Q: The target is an MSP domain-containing protein from Trichinella, possibly a single domain of it: MDEEVIETIPDKEIIIFGERSQTVQAELTIKNICKDRIAYKIRCSSFKISISPKIGILEPEQSCKITLTRNPVENEESAKLLIMVLKIDNSQTNPTMVWATSEKLPYRKRLKIMLEEE

The starting minibinder is: SNLSPEEKRALRRYKKRKIREGKKEFKQYKKEMRENGSSEDEIKDAFDNYKFLLELYTSNKIPDDEYQSFLKKWKKEQQQ

The predicted pose of the binder on its target:
Amino acid sequence: MDEEVIETIPDKEIIIFGERSQTVQAELTIKNICKDRIAYKIRCSSFKISISPKIGILEPEQSCKITLTRNPVENEESAKLLIMVLKIDNSQTNPTMVWATSEKLPYRKRLKIMLEEE
Amino acid sequence: SNLSPEEKRALRRYKKRKIREGKKEFKQYKKEMRENGSSEDEIKDAFDNYKFLLELYTSNKIPDDEYQSFLKKWKKEQQQ
């Protein structure tokens, strides 16, 4: 029985709508649904998609909005998003240091990024 | 699911292609970042994304939806 650590909206697929020649945005909301404070770090398999913020700390039940910005692309190709999460204690306040020094295995959640034209 | 030797070879070629394309794309992106004066921290972030791409395509785990979609298309091409 694995405890879920974060909840995301959307849960499995992020759809970015727009013409390939445009810079377009989509949103992802992440929420800490466990009892611990967490540090998160986000990776993307596409170099045309910027993630902001990529790293941070969430208190229990805290949510944050993640903006995905896709630069113009030549082809509509899907991408993958990886959210990595570590549970942290109250003394840990700098997420960069958490990720630089932790030896724990992080919780990992993958989402698919779909690129669609209107 | 059991994969035939031909299916395994096709998936191996697919994975190698994705890695080759990702490597080329990362090199181009890094070049553009440096030409535009991006910080070393930004370049490090791009490298971390490249490592995630490598992880996706070097895994020996059971294929996900992407691999199943590829195999479906490949099987159709073999029916001649």

A: All structures are computed rather than measured, as is every verdict on whether a change helps, harms or preserves binding.

Q: Trial 1 puts D45N, D48A and E55N into the binder's helix 2. What happens?

A: The modelled interaction gets far weaker, with no reliable placement of the binder. The original acids form salt bridges with target K54, R43 and R108, respectively. Losing that charge pairing is a likely cause, though no single substitution can be blamed.

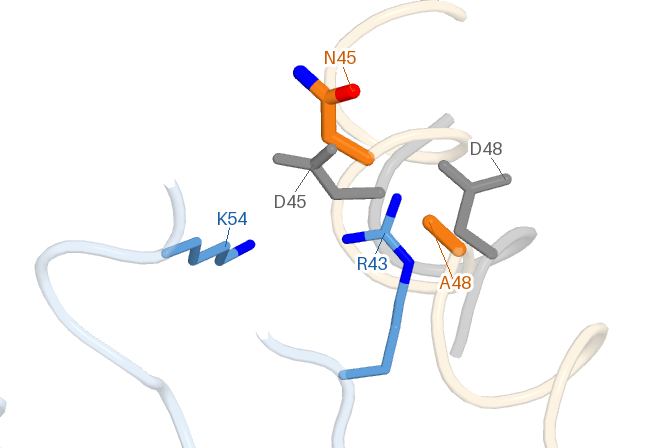
D45N and D48A overlaid on the earlier pose near target R43 and K54, with old side chains gray, new ones orange and target residues blue. The close-ups each come from a single predicted structure, whose polar contacts are dashed; a bond that most other predictions lack is treated as absent in the text.

Q: What about L56I, also in helix 2, in trial 2?

A: It is superior by the score and becomes the incumbent. Both side chains rest against target K80, so the contacts don't explain the gain. Isoleucine, branching nearer the backbone, may fit more snugly.

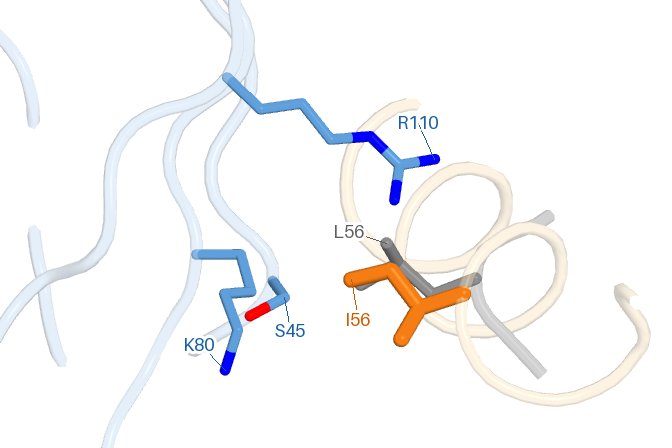
L56I beside target S45, K80 and R110.

Q: How does D65N, in helix 3, fare in trial 3?

A: It is far inferior by the score, and its pose is uncertain. Aspartate pairs with target K112. Asparagine is similar in shape but neutral, suggesting that the charge matters.

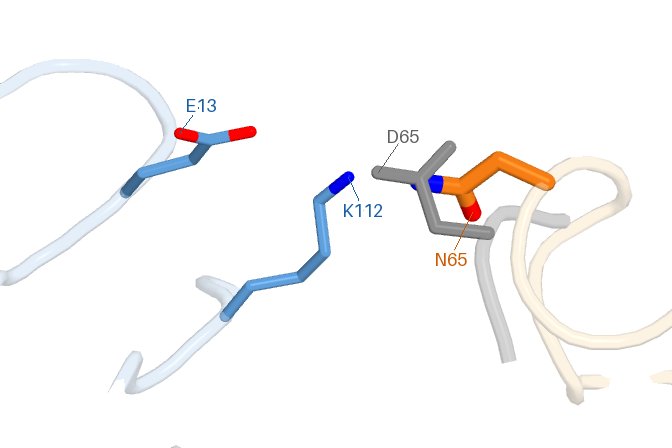
D65N on the earlier pose, near target E13 and K112.

Q: Trial 4 combines F26L in helix 1 with N49D and E55T in helix 2. The result?

A: A much weaker modelled interaction, without a dependable pose. In the incumbent, F26 lies against target F47, N49 hydrogen-bonds to the target backbone, and E55 supplies a salt bridge. Disturbing any of these could be responsible.

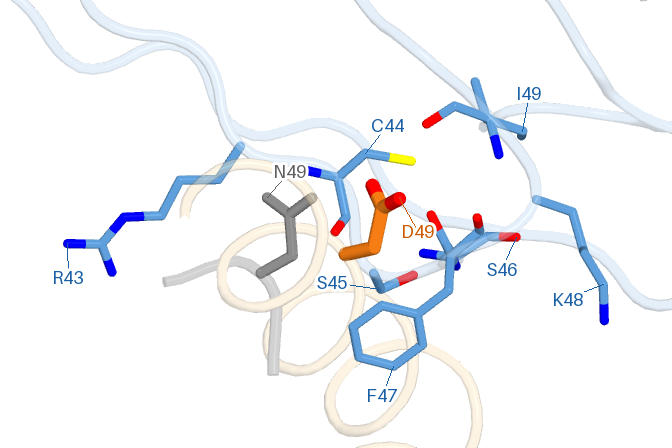
N49D on the earlier pose, along target residues R43 to I49.

Q: And trial 5, D48W in helix 2?

A: By the score it is far inferior, and no convincing complex emerges. The incumbent's aspartate pairs with target K41 and touches target R43. A bulky, neutral ring probably suits this basic patch poorly.

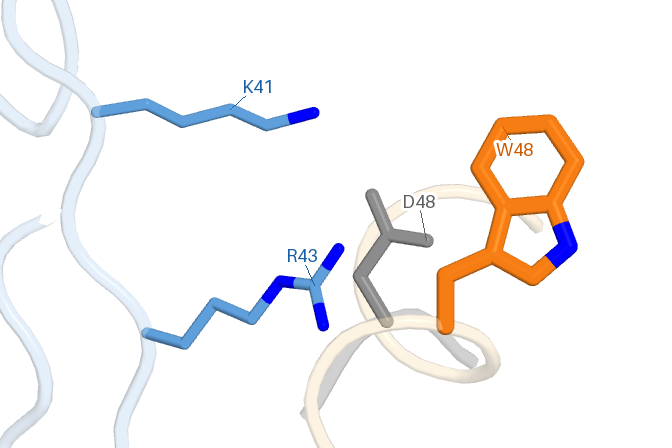
D48W on the earlier pose, by target K41 and R43.

Q: What do Y29R in helix 1, plus D48E and F52R in helix 2, do in trial 6?

A: They weaken the modelled interaction greatly, leaving the pose unresolved. Binder Y29 normally meets target F47, while F52 covers target R43, C44, S45 and L82. Arginines may spoil that packing and repel nearby basic residues. The effect of lengthening the acid at 48 can't be separated out.

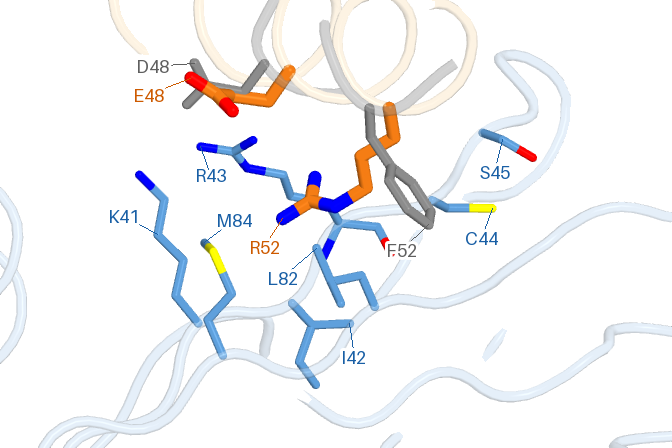
F52R and D48E on the earlier pose, near target K41, R43 and L82.

Q: Trial 7 is I19V, in helix 1. How does it compare?

A: The modelled interaction gets stronger, and I19V joins L56I in the incumbent. Neither residue at 19 consistently touches the target, so the benefit may be indirect.

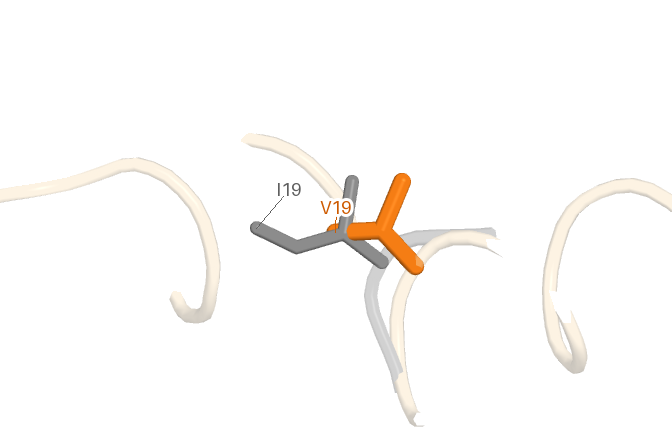
I19V, with no target residue close enough to show.

Q: What comes of trial 8, F52D with D64M and E66M in helix 3?

A: The variant is far inferior by the score and cannot be placed reliably. It gives up the ring covering target R43 to S45 and L82, and the acid paired with target K80. Binder D64 has no regular partner, so the other losses are likelier causes, though neither is isolated.

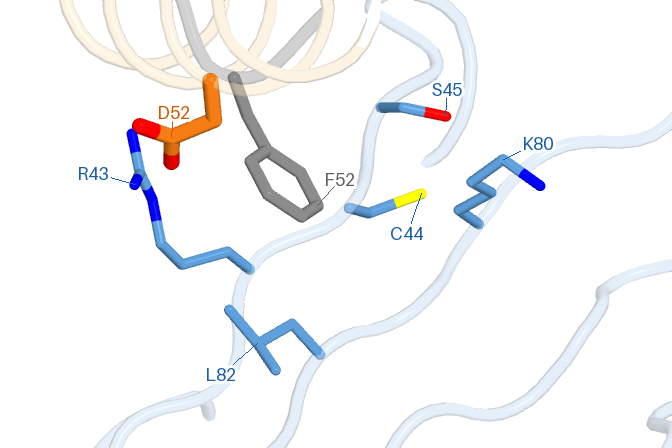
F52D on the earlier pose, facing target R43, C44, S45, K80 and L82.

Q: And E66D alone, in trial 9?

A: The modelled interaction gets weaker. The bridge to target K80 survives, and binder K18 and E25 gain contacts with target E77 and F47, respectively. Contacts alone don't explain the decline, but the shorter acid may reach its partner less comfortably.

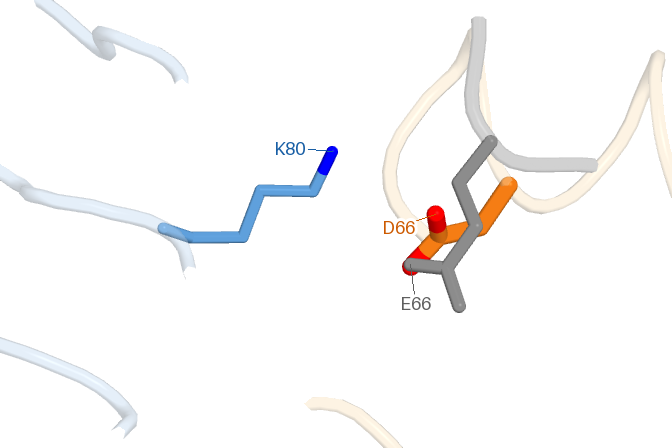
E66D beside target K80.

Q: Trial 10 makes N49L. What follows?

A: The modelled interaction becomes far weaker, with no trustworthy pose. The incumbent's asparagine nestles against target C44, S46 and F47, hydrogen-bonding to the backbone of target S46 and I49. Leucine cannot make those bonds.

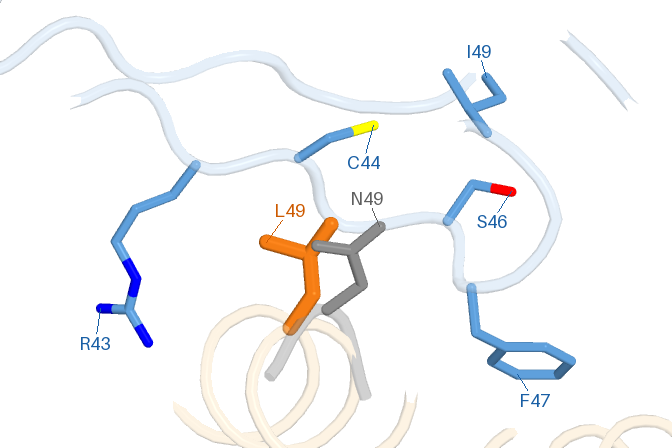
N49L on the earlier pose, among target C44, S46, F47 and I49.

Q: How about N49D by itself, in trial 11?

A: It too is far inferior by the score, its placement unclear. Aspartate keeps the shape, but adds a charge and cannot donate hydrogen bonds. Together with the leucine result, this suggests the site needs the amide itself.

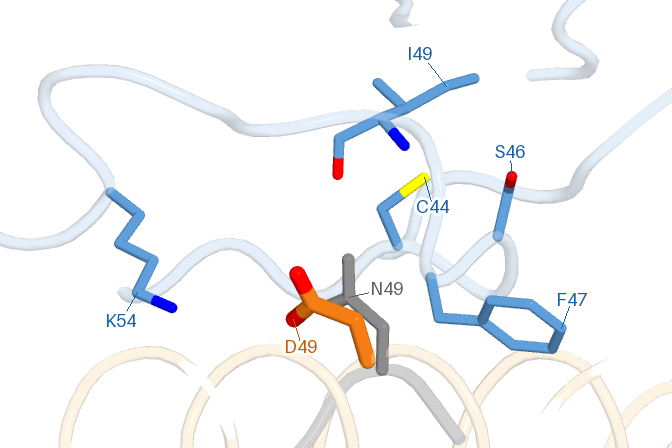
N49D on the earlier pose, near target C44, S46, F47 and I49.

Q: Trial 12 brings K30R and R34K in helix 1, and L53F in helix 2. Where does it stand?

A: It is superior by the score, and all three enter the incumbent. Positions 30 and 34 make no lasting target contact, while 53 touches target S45 before and after. The larger ring may fill that space better, but its share of the gain is unknown.

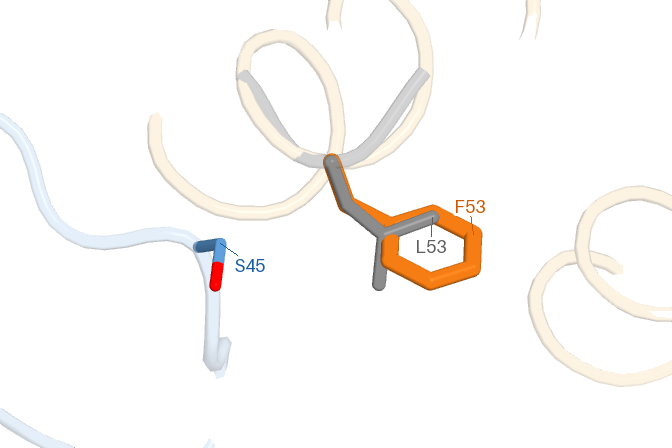
L53F beside target S45.

Q: What about F26L with helix 2's A46M and E55W, in trial 13?

A: The modelled interaction is much weaker, and the binder finds no definite position. In the incumbent, F26 presses on target F47, A46 grazes it, and E55 now pairs with target R43. Lost ring packing, crowding and lost charge are all plausible causes.

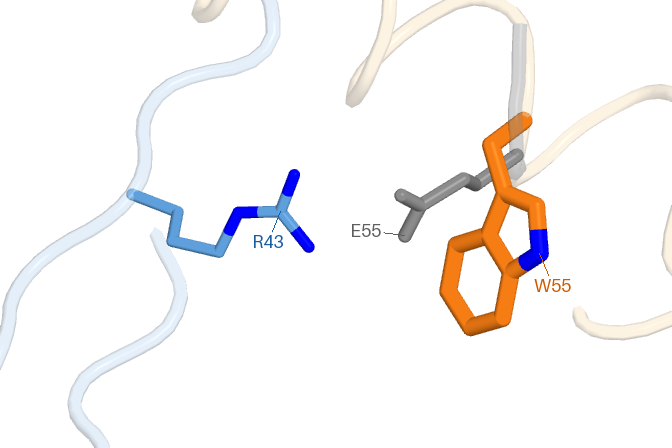
E55W on the earlier pose, next to target R43.

Q: Trial 14 is Q28K, in helix 1. What does it do?

A: It is about level by the score, so the incumbent stays. Glutamine has no regular partner, whereas lysine bridges to target E74, and binder E25 no longer sits near the like-charged target E77. An exposed salt bridge may add little because water competes for both charges.

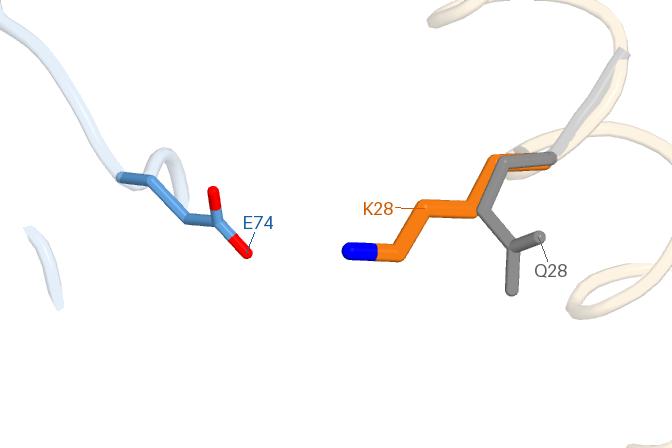
Q28K with target E74.

Q: And E21N, in the same helix, in trial 15?

A: The modelled interaction is essentially unchanged, and the substitution isn't kept. Neither side chain holds a target contact here. Binder K18 gains a bridge to target E77 without evident benefit.

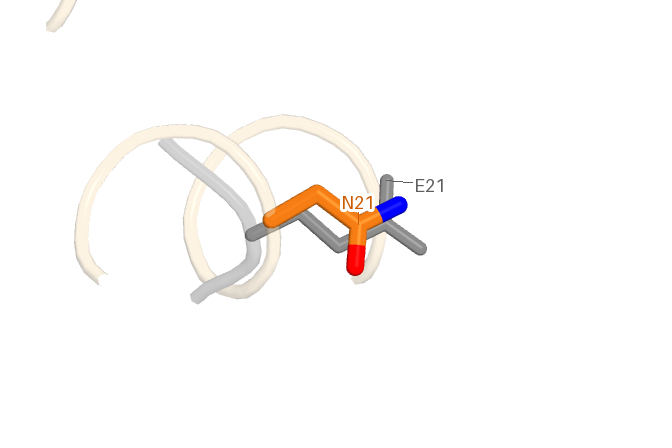
E21N, with no target residue in range.

Q: Trial 16 spans the helices with E25R, D45W and D65E. How does it go?

A: It is far inferior by the score, with no credible pose. Binder E25 lies on target F47 and pairs with target K48, though close to the acidic target E77. D45 pairs with target K54, and D65 only brushes target K112. Removing the acids at 25 and 45 may be the main cost.

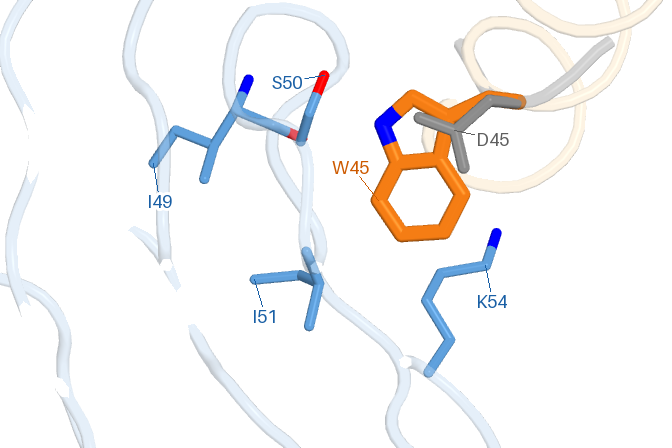
D45W on the earlier pose, near target I49, S50, I51 and K54.

Q: Trial 17 joins E21N and Q28K with Y67M in helix 3. The outcome?

A: The modelled interaction stays about the same, and none is carried forward. K28 again reaches target E74, while binder E25 trades an acidic neighbour, target E77, for E74. Positions 21 and 67 still lack any persistent target contact.

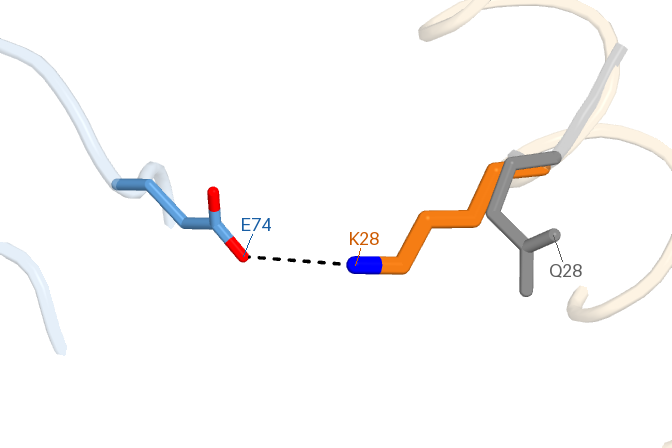
Q28K near target E74.

Q: What of E25M with helix 2's I56Y and Y57A, in trial 18?

A: The modelled interaction gets far weaker, and the binder shifts. Methionine still touches target F47 but loses the bridge to target K48. Residue 56 moves from target K80 to L82 and R108, and residue 57 loses its light touch on K80. The binder's own F47 meets target F47, while N49 leaves target C44 and S46 for R43. The bulkier Y56 may force this shift, though that isn't isolated.

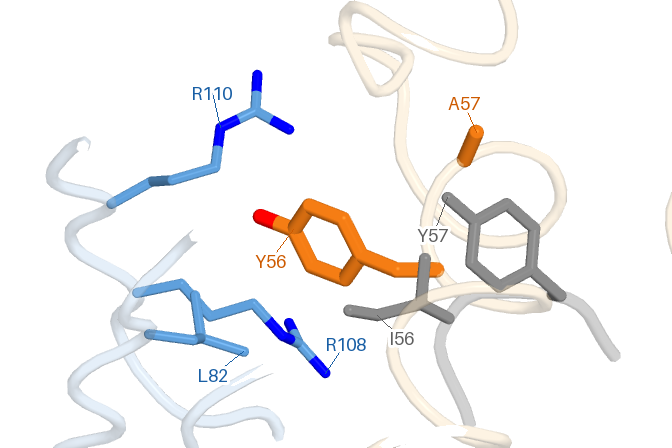
I56Y and Y57A near target L82, R108 and R110, with the old binder overlaid on the new pose.

Q: And trial 19, E42Q in helix 2?

A: It is comparable by the score, and the incumbent stands. Neither residue engages the target steadily, which may be why this charge is dispensable.

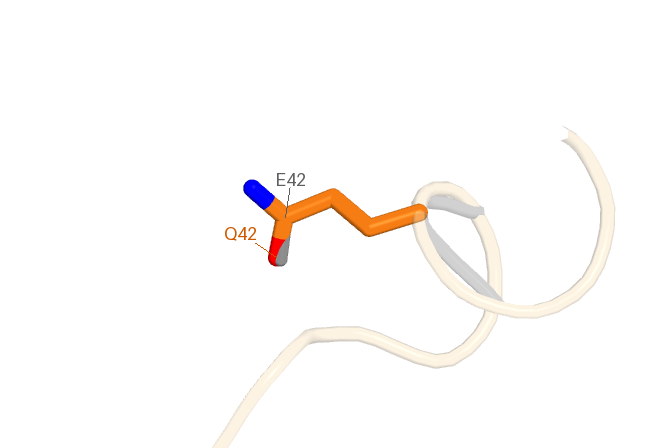
E42Q, with no target residue near enough to draw.

Q: Which design is best overall?

A: The one from trial 12, carrying I19V, K30R, R34K, L53F and L56I. It is far superior to the start by the score, with a confidently predicted interface: SNLSPEEKRALRRYKKRKVREGKKEFKQYRKEMKENGSSEDEIKDAFDNYKFFLEIYTSNKIPDDEYQSFLKKWKKEQQQ

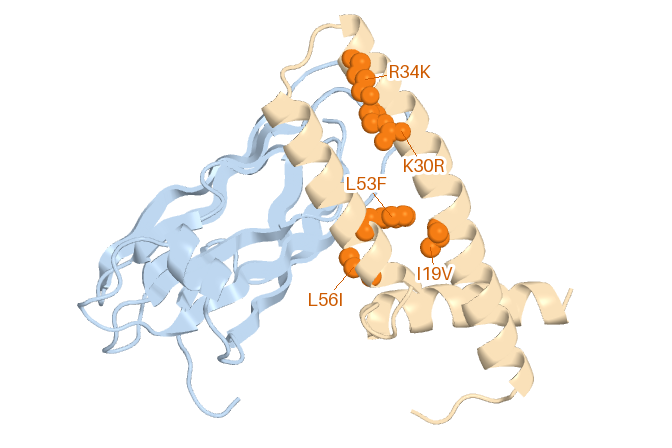
The final complex, with the target pale blue, the binder pale orange and the substituted side chains as orange spheres.

Q: What does this target want from a binder?

A: The predictions favor aromatic packing around a precise polar contact. Binder F26, Y29 and Y50 gather on target F47, and F52 covers target R43 to S45 and L82. F53 meets target S45, while I56 and P63 rest on target K80. Among them, the N49 amide bonds to the target backbone.

They also favor acids facing the target's basic residues: E25 with K48, D45 with K54, E55 with R43, and E66, preferably glutamate, with K80. Binder D48 and D65 look worth keeping too, although neither holds a salt bridge in the final model.

They disfavor leucine or aspartate at 49, tryptophan at 48, asparagine at 65, and combinations that strip away the interface's rings or acids.